Engineer: The target is a CpXC domain-containing protein from Thermococcus sp. 21S7.

Target sequence: MSSSFVECKILSIKVPVKCLKCGNTFEVDAWIADEQTTEIKDMGPEVQRIIEYDGECPKCGNHLYFEIYSWEYPPGFLEEIEIDHKEGIDFT

Starting nanobody, numbered sequentially along the chain: EVQLVESGGGLVQAGESLRLSCAASGSIENMLEAGWYRQPPGKQREGVAAIDIDGTITYAESVKGRFAISKANAKNTVYLQMNSLRPEDTAVYYCKVWESVTAYWGQGTQVTVSS

Predicted starting complex, target first:
Amino acid sequence: MSSSFVECKILSIKVPVKCLKCGNTFEVDAWIADEQTTEIKDMGPEVQRIIEYDGECPKCGNHLYFEIYSWEYPPGFLEEIEIDHKEGIDFT
Amino acid sequence: EVQLVESGGGLVQAGESLRLSCAASGSIENMLEAGWYRQPPGKQREGVAAIDIDGTITYAESVKGRFAISKANAKNTVYLQMNSLRPEDTAVYYCKVWESVTAYWGQGTQVTVSS
């Protein structure tokens, strides 16, 4: 009997980046490393996420890493982003 | 740096429609999120509609079924189609886009809906 496959969804978001080695611009699938409600406000919860990526540029192989924080408030509306750490990439 | 210019606002009667445009000075194809916000007279600014990089659309409950957000990447423009307008929709409407992790705002366009 084959084991039933339980789909382990990796919570991820697309983030546009630029490789600092070759200048290539593309989207990465960054994962949500942490998610928590920081406050309940007038229009609902404010949600903070820690978003991380560790990978390679698809064009030149350069190592790419970042960690950012995002705040969503009200639900569905991106309120704020803070860059905590980055290597090998630029966001703009 | 992205410059945003809203247009299409004006004075209309209740029940009429308006289409707002937000023209960006650069590509909007890879924006993390683009959206519309509004500030009614004497009230705090509130989210109206947003479309993210995956194409997921969110609306404020008060506008669902009446407003539609869209974008035209070839024209670097985000739209807000506003149907069945009501006096409570009266506000300054702002476009906001996230070029990757940096937010940019337009200067706003006035929408006034008379009863």
């Amino acid at each position: 009997m084959s084991s039933s496959f339980v789909e382990c969804k990796i919570l991820s978001i697309k983030v546009p980046v630029k490789c600092l080695k070759c200048g290539n611009t593309f989207e990465v699938d960054a994962w949500i490393a942490d998610e928590q409600t920081t406050e309940i406000k007038d229009m609902g919860p404010e949600v903070q996420r820690i978003i991380e990526y560790d990978g390679e540029c698809p064009k030149c192989g350069n190592h790419l890493y970042f960690e950012i924080y995002s705040w969503e408030y009200p639900p569905g509306f991106l309120e704020e982003i803070e860059i905590d750490h980055k290597e090998g990439i630029d966001f703009t | 740096e992205v410059q945003l210019v809203e247009s299409g606002g004006g004075l209309v009667q209740a029940g009429e429609s308006l289409r707002l445009s937000c023209a960006a000075s650069g590509s909007i194809e890879n924006m993390l999120e683009a959206g519309w916000y509004r500030q009614p007279p004497g009230k705090q600014r509130e989210g109206v509609a947003a479309i993210d990089i995956d194409g997921t659309i969110t609306y404020a409950e008060s506008v669902k079924g009446r407003f539609a957000i869209s974008k035209a990447n070839a024209k670097n423009t985000v739209y807000l189609q506003m149907n069945s307008l009501r006096p409570e929709d009266t506000a300054v409407y702002y476009c906001k886009v996230w070029e990757s992790v940096t937010a940019y705002w337009g200067q706003g366009t006035q929408v006034t809906v008379s009863s």

Analyst: All structures and outcomes here are computed predictions, not measurements.

Engineer: For the first trial, does Asn30Arg/Ala50Tyr/Thr58Tyr in the binder improve or worsen predicted binding?

Analyst: It worsens it greatly, and no reliable pose emerges. In the starting design, CDR1's Asn30 only grazes target Pro16 and Glu27, while Ala50 and Thr58 in CDR2 both rest against target Phe77. Two tyrosines may crowd that ring, though the swaps can't be judged separately. The starting design remains the parent, the best so far.

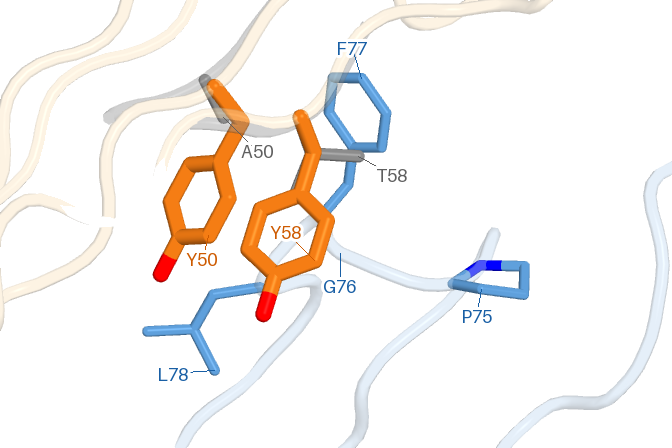
Thr58Tyr/Ala50Tyr overlaid on the parent's pose near target Gly76 and Phe77, with old side chains gray, new ones orange and target residues blue. Dashes in these pictures mark polar contacts in a single prediction; the text goes by what most predictions agree on, which may be fewer bonds.

Engineer: Does the Glu33Gln/Trp98Phe variant outperform the parent?

Analyst: Yes, it is predicted to bind better, and it becomes the parent. In CDR1, Gln33 keeps the glutamate's hydrogen bond to the target's Leu78 backbone and adds one to Gly76, plausibly because an amide can donate as well as accept. In CDR3, Phe98 gives up the tryptophan's bond to Leu78 and its contact with Glu79, but still lies against target Leu78, Glu80 and Ile81. The pair wins even though binder Ile53 and Asp54 lose their packing and salt bridge, respectively, with target Lys14.

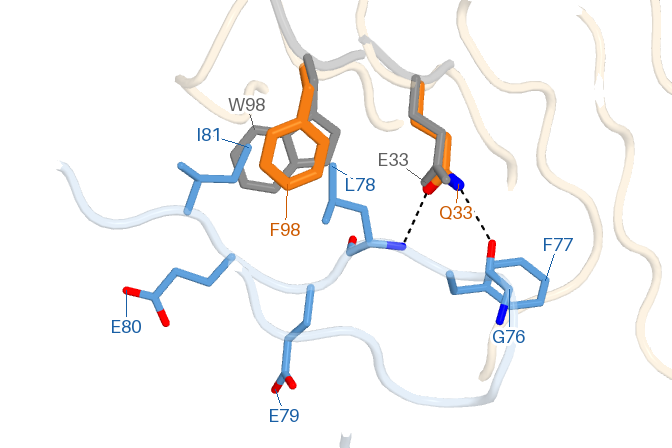
Trp98Phe/Glu33Gln beside target Gly76, Leu78, Glu80 and Ile81.

Engineer: Is Lys96Tyr/Phe98Leu harmful or helpful to the complex?

Analyst: Very harmful in the prediction, which finds no dependable pose. The parent's Lys96, in CDR3, hydrogen-bonds to the backbone of target Leu78 and Glu79. Tyrosine lacks that flexible, charged tip, and leucine removes the ring at 98. Either loss could weaken the hold on this strand.

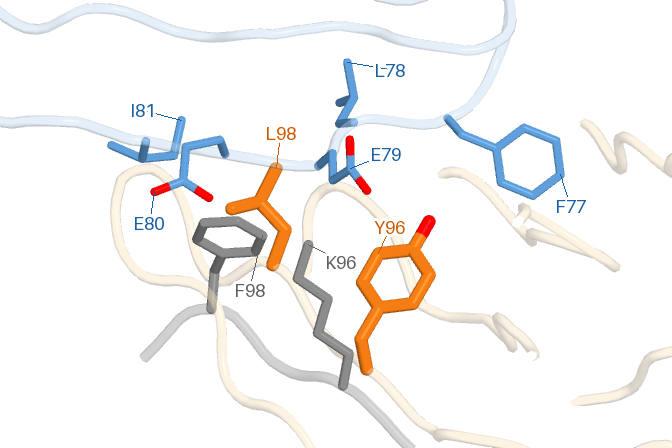
Phe98Leu/Lys96Tyr near target Leu78, Glu79, Glu80 and Ile81.

Engineer: Suppose I introduce Ile53Val/Ser100Met. What happens?

Analyst: Predicted binding decreases. In CDR2, the shorter Val53 touches target Lys14 instead of Pro16. In CDR3, Ser100 hydrogen-bonds to the target's Pro16 backbone and touches Phe91 and Thr92, whereas Met100 lies against Pro16, Val17 and Phe91 without that bond. Less reach at 53 or more bulk at 100 may be the cost.

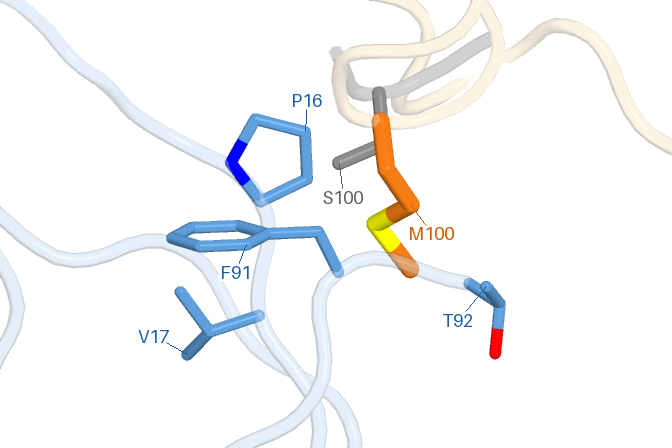
Ser100Met among target Pro16, Val17, Phe91 and Thr92.

Engineer: Can you tell me whether Thr58Gln/Phe98Thr/Glu99His improves or worsens things?

Analyst: It sharply worsens predicted binding and leaves the pose uncertain. Binder Glu99 only brushes target Thr92, but Thr58 sits against target Gly76 and Phe77, and Phe98 covers Leu78 and Ile81. A small, polar threonine seems a poor substitute for that ring, although the other swaps may contribute.

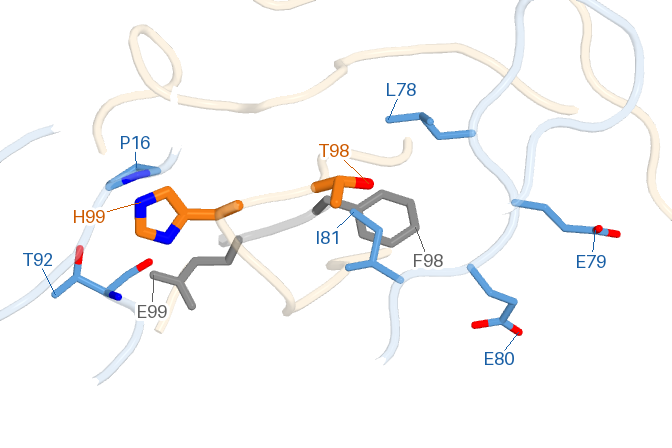
Phe98Thr/Glu99His near target Leu78, Ile81 and Thr92.

Engineer: Is it correct to say that Lys96Tyr/Phe98Tyr/Val101Thr beats the parent?

Analyst: No, it is predicted to do far worse, with no trustworthy pose. A ring survives at 98, but the lysine that bonds to the target backbone is gone again. CDR3's Val101 also nestles among target Ile81, Ile83 and Phe91, a greasy patch that probably has little use for threonine's hydroxyl.

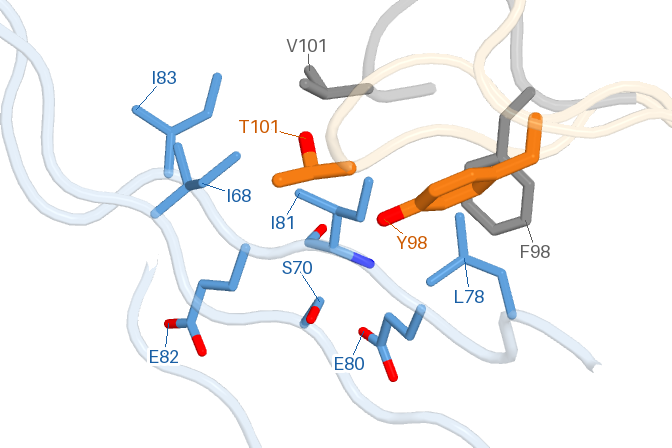
Phe98Tyr/Val101Thr overlaid on the parent's pose near target Leu78, Ile81 and Ile83.

Engineer: Would Asn30Asp/Ile53Phe/Ser100Gly harm or help?

Analyst: It helps predicted binding, and all three swaps carry forward into a new parent. Where Ile53 reaches only target Pro16, Phe53 spans Lys14, Pro16 and Glu27. Asp30 keeps the asparagine's contact with Pro16, and binder Leu32 gains one with target Val15. Gly100 drops the serine's hydrogen bond and only skims target Phe91 and Thr92. The ring's wider coverage is a plausible reason for the gain, but this trial doesn't isolate it.

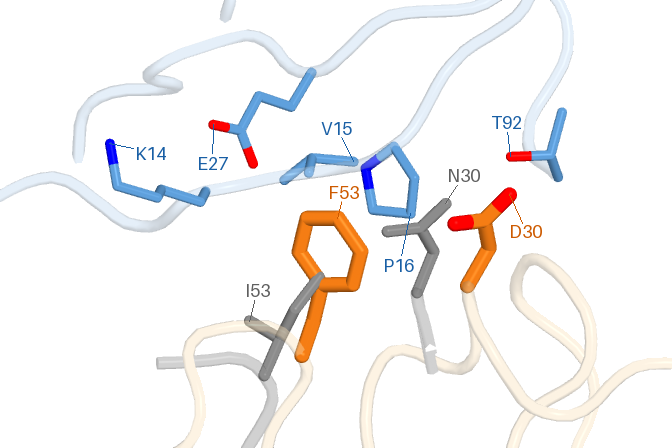
Ile53Phe/Asn30Asp beside target Lys14, Pro16 and Glu27.

Engineer: What happens if I bring in Asp30Asn/Thr58Ser/Phe98Tyr?

Analyst: Predicted binding falls steeply. Asn30 still touches target Pro16, but Ser58, lacking threonine's methyl, keeps Gly76 and loses Phe77. Binder Leu32 moves from target Val15 to Leu78. Tyr98 stays against target Leu78 and Ile81 and adds hydrogen bonds to the backbone of Leu78, Glu79 and Glu80. New hydrogen bonds evidently don't guarantee a better prediction, and the lost packing may matter more.

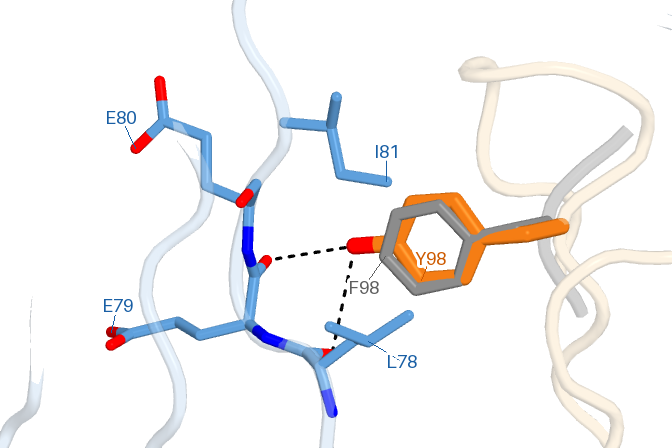
Phe98Tyr alongside target Leu78, Glu79, Glu80 and Ile81.

Engineer: Does Leu32Ile/Phe98Leu make the complex better or worse?

Analyst: Much worse, as modelled, and the binder shifts position. Ile32 meets target Ile13 instead of Val15, while Leu98 retains Leu78 and Ile81 but not Glu80. Binder Asp30 leaves target Pro16 and sits near the like-charged Glu27, Phe53 loses target Lys14, and framework Glu46 loses target Met43. Both swaps stay hydrophobic, so shape seems to matter too.

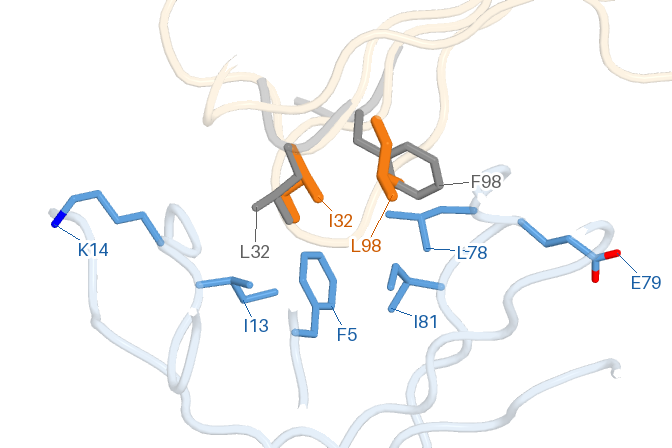
Phe98Leu/Leu32Ile near target Ile13, Leu78 and Ile81, with the old binder overlaid on the new pose.

Engineer: Does Gln33Glu/Ala50Leu outperform the parent?

Analyst: No, its predicted binding is far poorer, and no convincing pose appears. The parent's Gln33 bonds to the backbone of target Gly76 and Leu78, and glutamate lacks its amide donor. Yet the starting design has a well-defined pose with Glu33, which casts suspicion on Leu50 crowding target Phe77. That remains an inference.

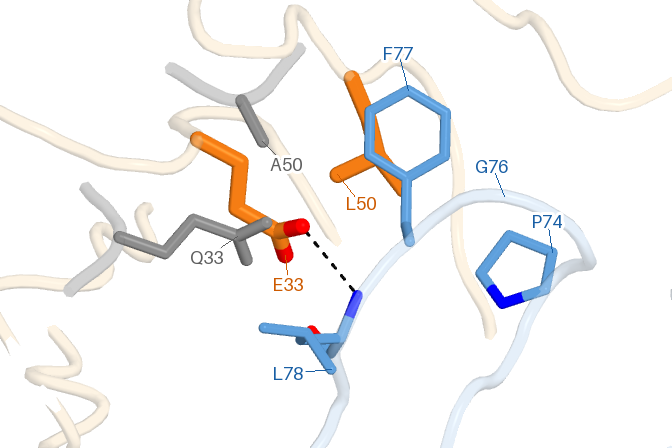
Gln33Glu/Ala50Leu near target Gly76, Phe77 and Leu78.

Engineer: Is Phe53Leu/Thr58Arg helpful or harmful?

Analyst: Harmful, according to the prediction. Leu53 holds on to target Lys14 and Pro16 but loses Glu27, and binder Asp30 now lies close to that negative charge. Arg58 gains a hydrogen bond to the target's Gly76 backbone while losing threonine's contact with Phe77. Both positions give up some packing, which the new bond apparently doesn't repay.

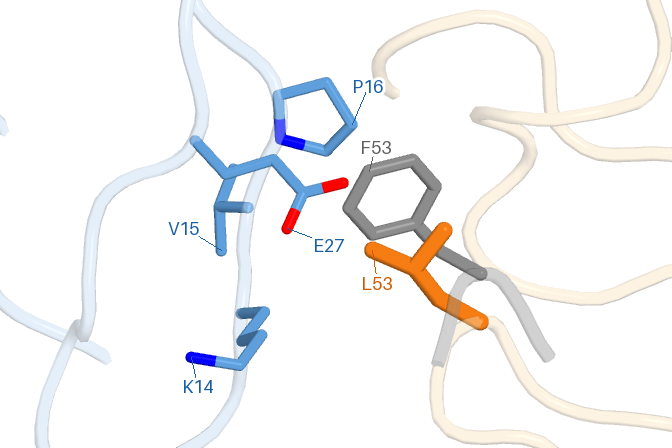
Phe53Leu beside target Lys14, Pro16 and Glu27.

Engineer: Say I introduce Phe53Leu/Phe98His/Gly100Tyr. How does the complex respond?

Analyst: Predicted binding drops heavily, and the pose can't be placed reliably. The binder loses both phenylalanines, one over target Pro16 and the other over Leu78 and Ile81. Histidine is more polar, and Tyr100 adds bulk near target Phe91, where glycine takes almost no room. Any of these could be responsible.

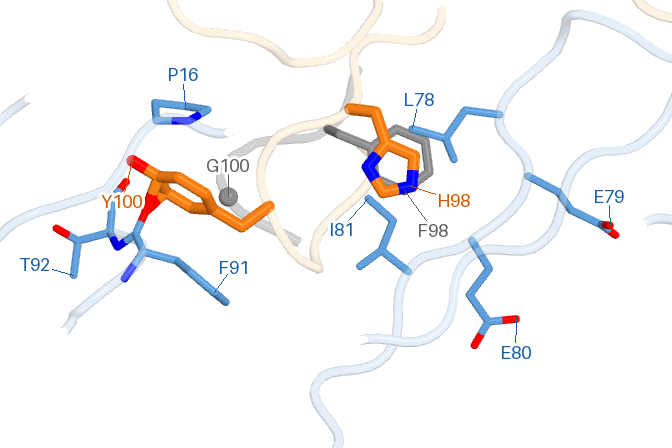
Phe98His/Gly100Tyr near target Leu78, Ile81, Phe91 and Thr92.

Engineer: Will Phe53Lys/Gly100Leu improve or worsen the prediction?

Analyst: It worsens predicted binding a great deal. Lys53 forms a salt bridge with target Glu27 but abandons the ring's packing on Lys14 and Pro16. Leu100 reaches target Phe91, while binder Val101 loses it. Binder Asp30 and Leu32 also come off target Pro16 and Val15. The charge pair, even with a new bond from framework Tyr37 to the target's Leu78 backbone, seems unable to compensate.

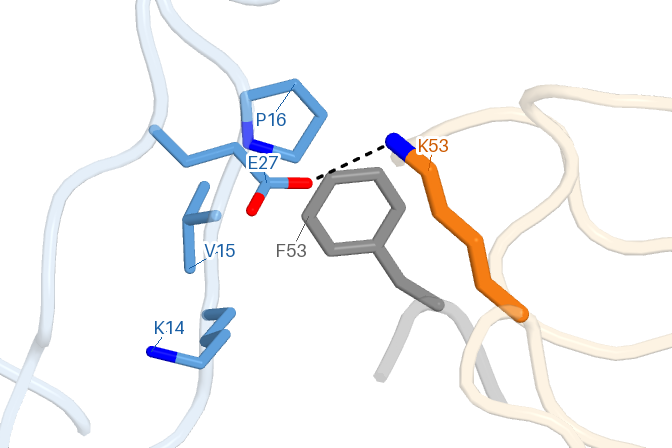
Phe53Lys near target Lys14, Pro16 and Glu27.

Engineer: Is it fair to say Asp30Asn/Phe53Ser does better than the parent?

Analyst: No, it is expected to bind much less well. Ser53 makes no lasting contact with the target, and Asn30 now only grazes target Pro16. Asparagine does rest against Pro16 in some earlier designs, so the missing ring is the likelier cause, with serine too small to cover that surface.

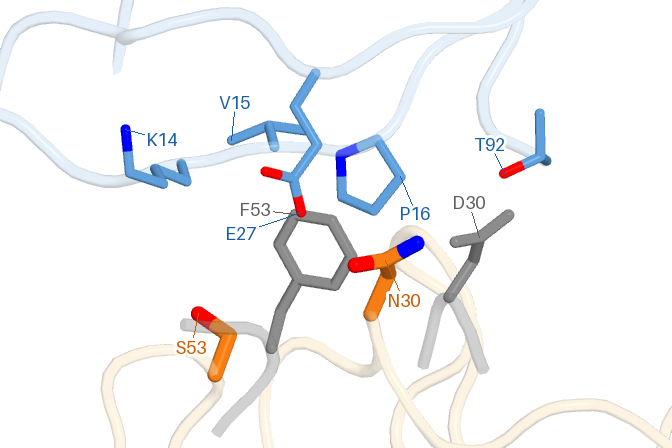
Phe53Ser/Asp30Asn near target Lys14, Pro16 and Glu27.

Engineer: Does Phe53Leu/Phe98Leu/Gly100Arg hurt or help?

Analyst: It hurts badly in the prediction, with no credible pose. In earlier trials, Leu53 misses target Glu27 and Leu98 misses target Glu80, so each probably covers less than phenylalanine. Arg100 also puts a long, charged side chain near target Phe91. Without a pose, I can't say which matters most.

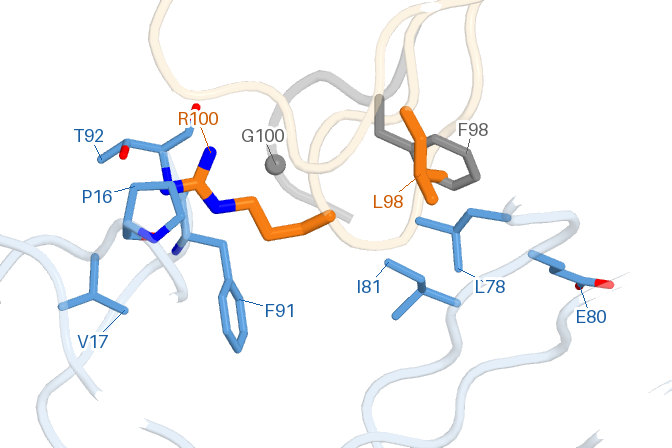
Gly100Arg/Phe98Leu overlaid on the parent's pose near target Leu78, Ile81 and Phe91.

Engineer: And what happens with Leu32Lys/Phe53Ile/Val101Ile?

Analyst: Predicted binding decreases sharply. Ile101 keeps valine's partners, target Ile81, Ile83 and Phe91. However, Lys32 leaves target Val15 for Leu78, Ile53 finds no stable contact, and Asp30 loses target Pro16. Binder Tyr37 gains a bond to the target's Leu78 backbone, but losing the hold around Val15 and Pro16 probably outweighs it.

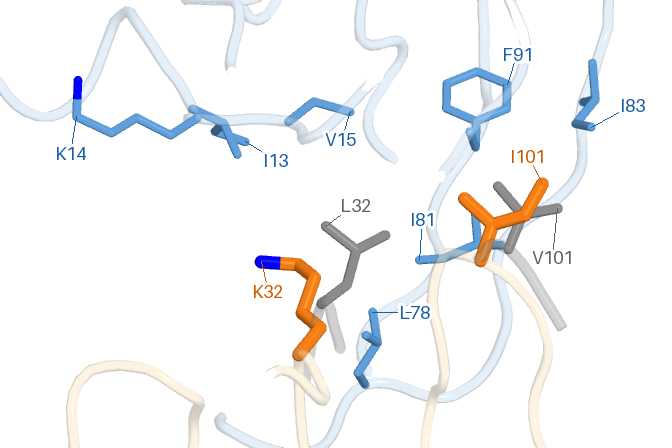
Val101Ile/Leu32Lys near target Val15, Leu78, Ile81, Ile83 and Phe91.

Engineer: Which design is best overall?

Analyst: The one carrying Asn30Asp/Glu33Gln/Ile53Phe/Trp98Phe/Ser100Gly. It is predicted to bind better than the starting design, with a confidently modelled interface.

Its sequence is: EVQLVESGGGLVQAGESLRLSCAASGSIEDMLQAGWYRQPPGKQREGVAAIDFDGTITYAESVKGRFAISKANAKNTVYLQMNSLRPEDTAVYYCKVFEGVTAYWGQGTQVTVSS

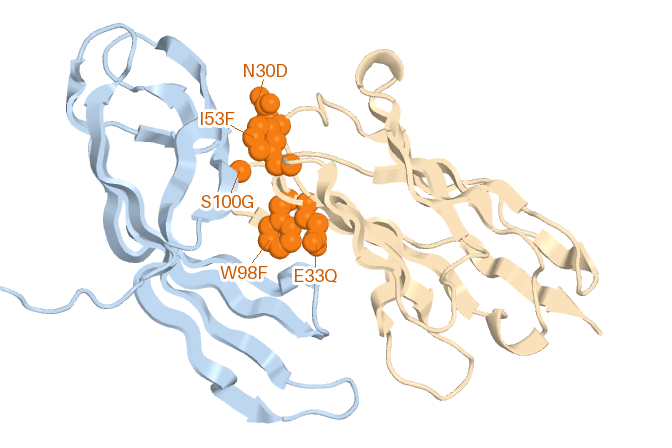
The whole final complex, with the target pale blue, the binder pale orange and side chains that differ from the start as orange spheres.

Engineer: So what does this target want from a binder?

Analyst: The predictions favor a close fit along the target's Gly76 to Ile81 stretch. Binder Gln33 and Lys96 supply hydrogen-bond donors to its backbone, and Phe98 covers Leu78, Glu80 and Ile81. Target Phe77 is met by binder Tyr37 and the compact Ala50 and Thr58, while the nonpolar Val101 suits target Ile81, Ile83 and Phe91.

On the patch around target Pro16, they favor a broad ring at binder position 53, supported by Asp30 on Pro16 and Leu32 on Val15. Framework Gln44 and Glu46 add contacts with target Asp42 and Met43.

They disfavor replacing either phenylalanine, enlarging positions 50 or 100, changing Thr58 or Lys96, and trading packing for an extra hydrogen bond or salt bridge. Every trial combines swaps, so these preferences for individual positions remain inferences.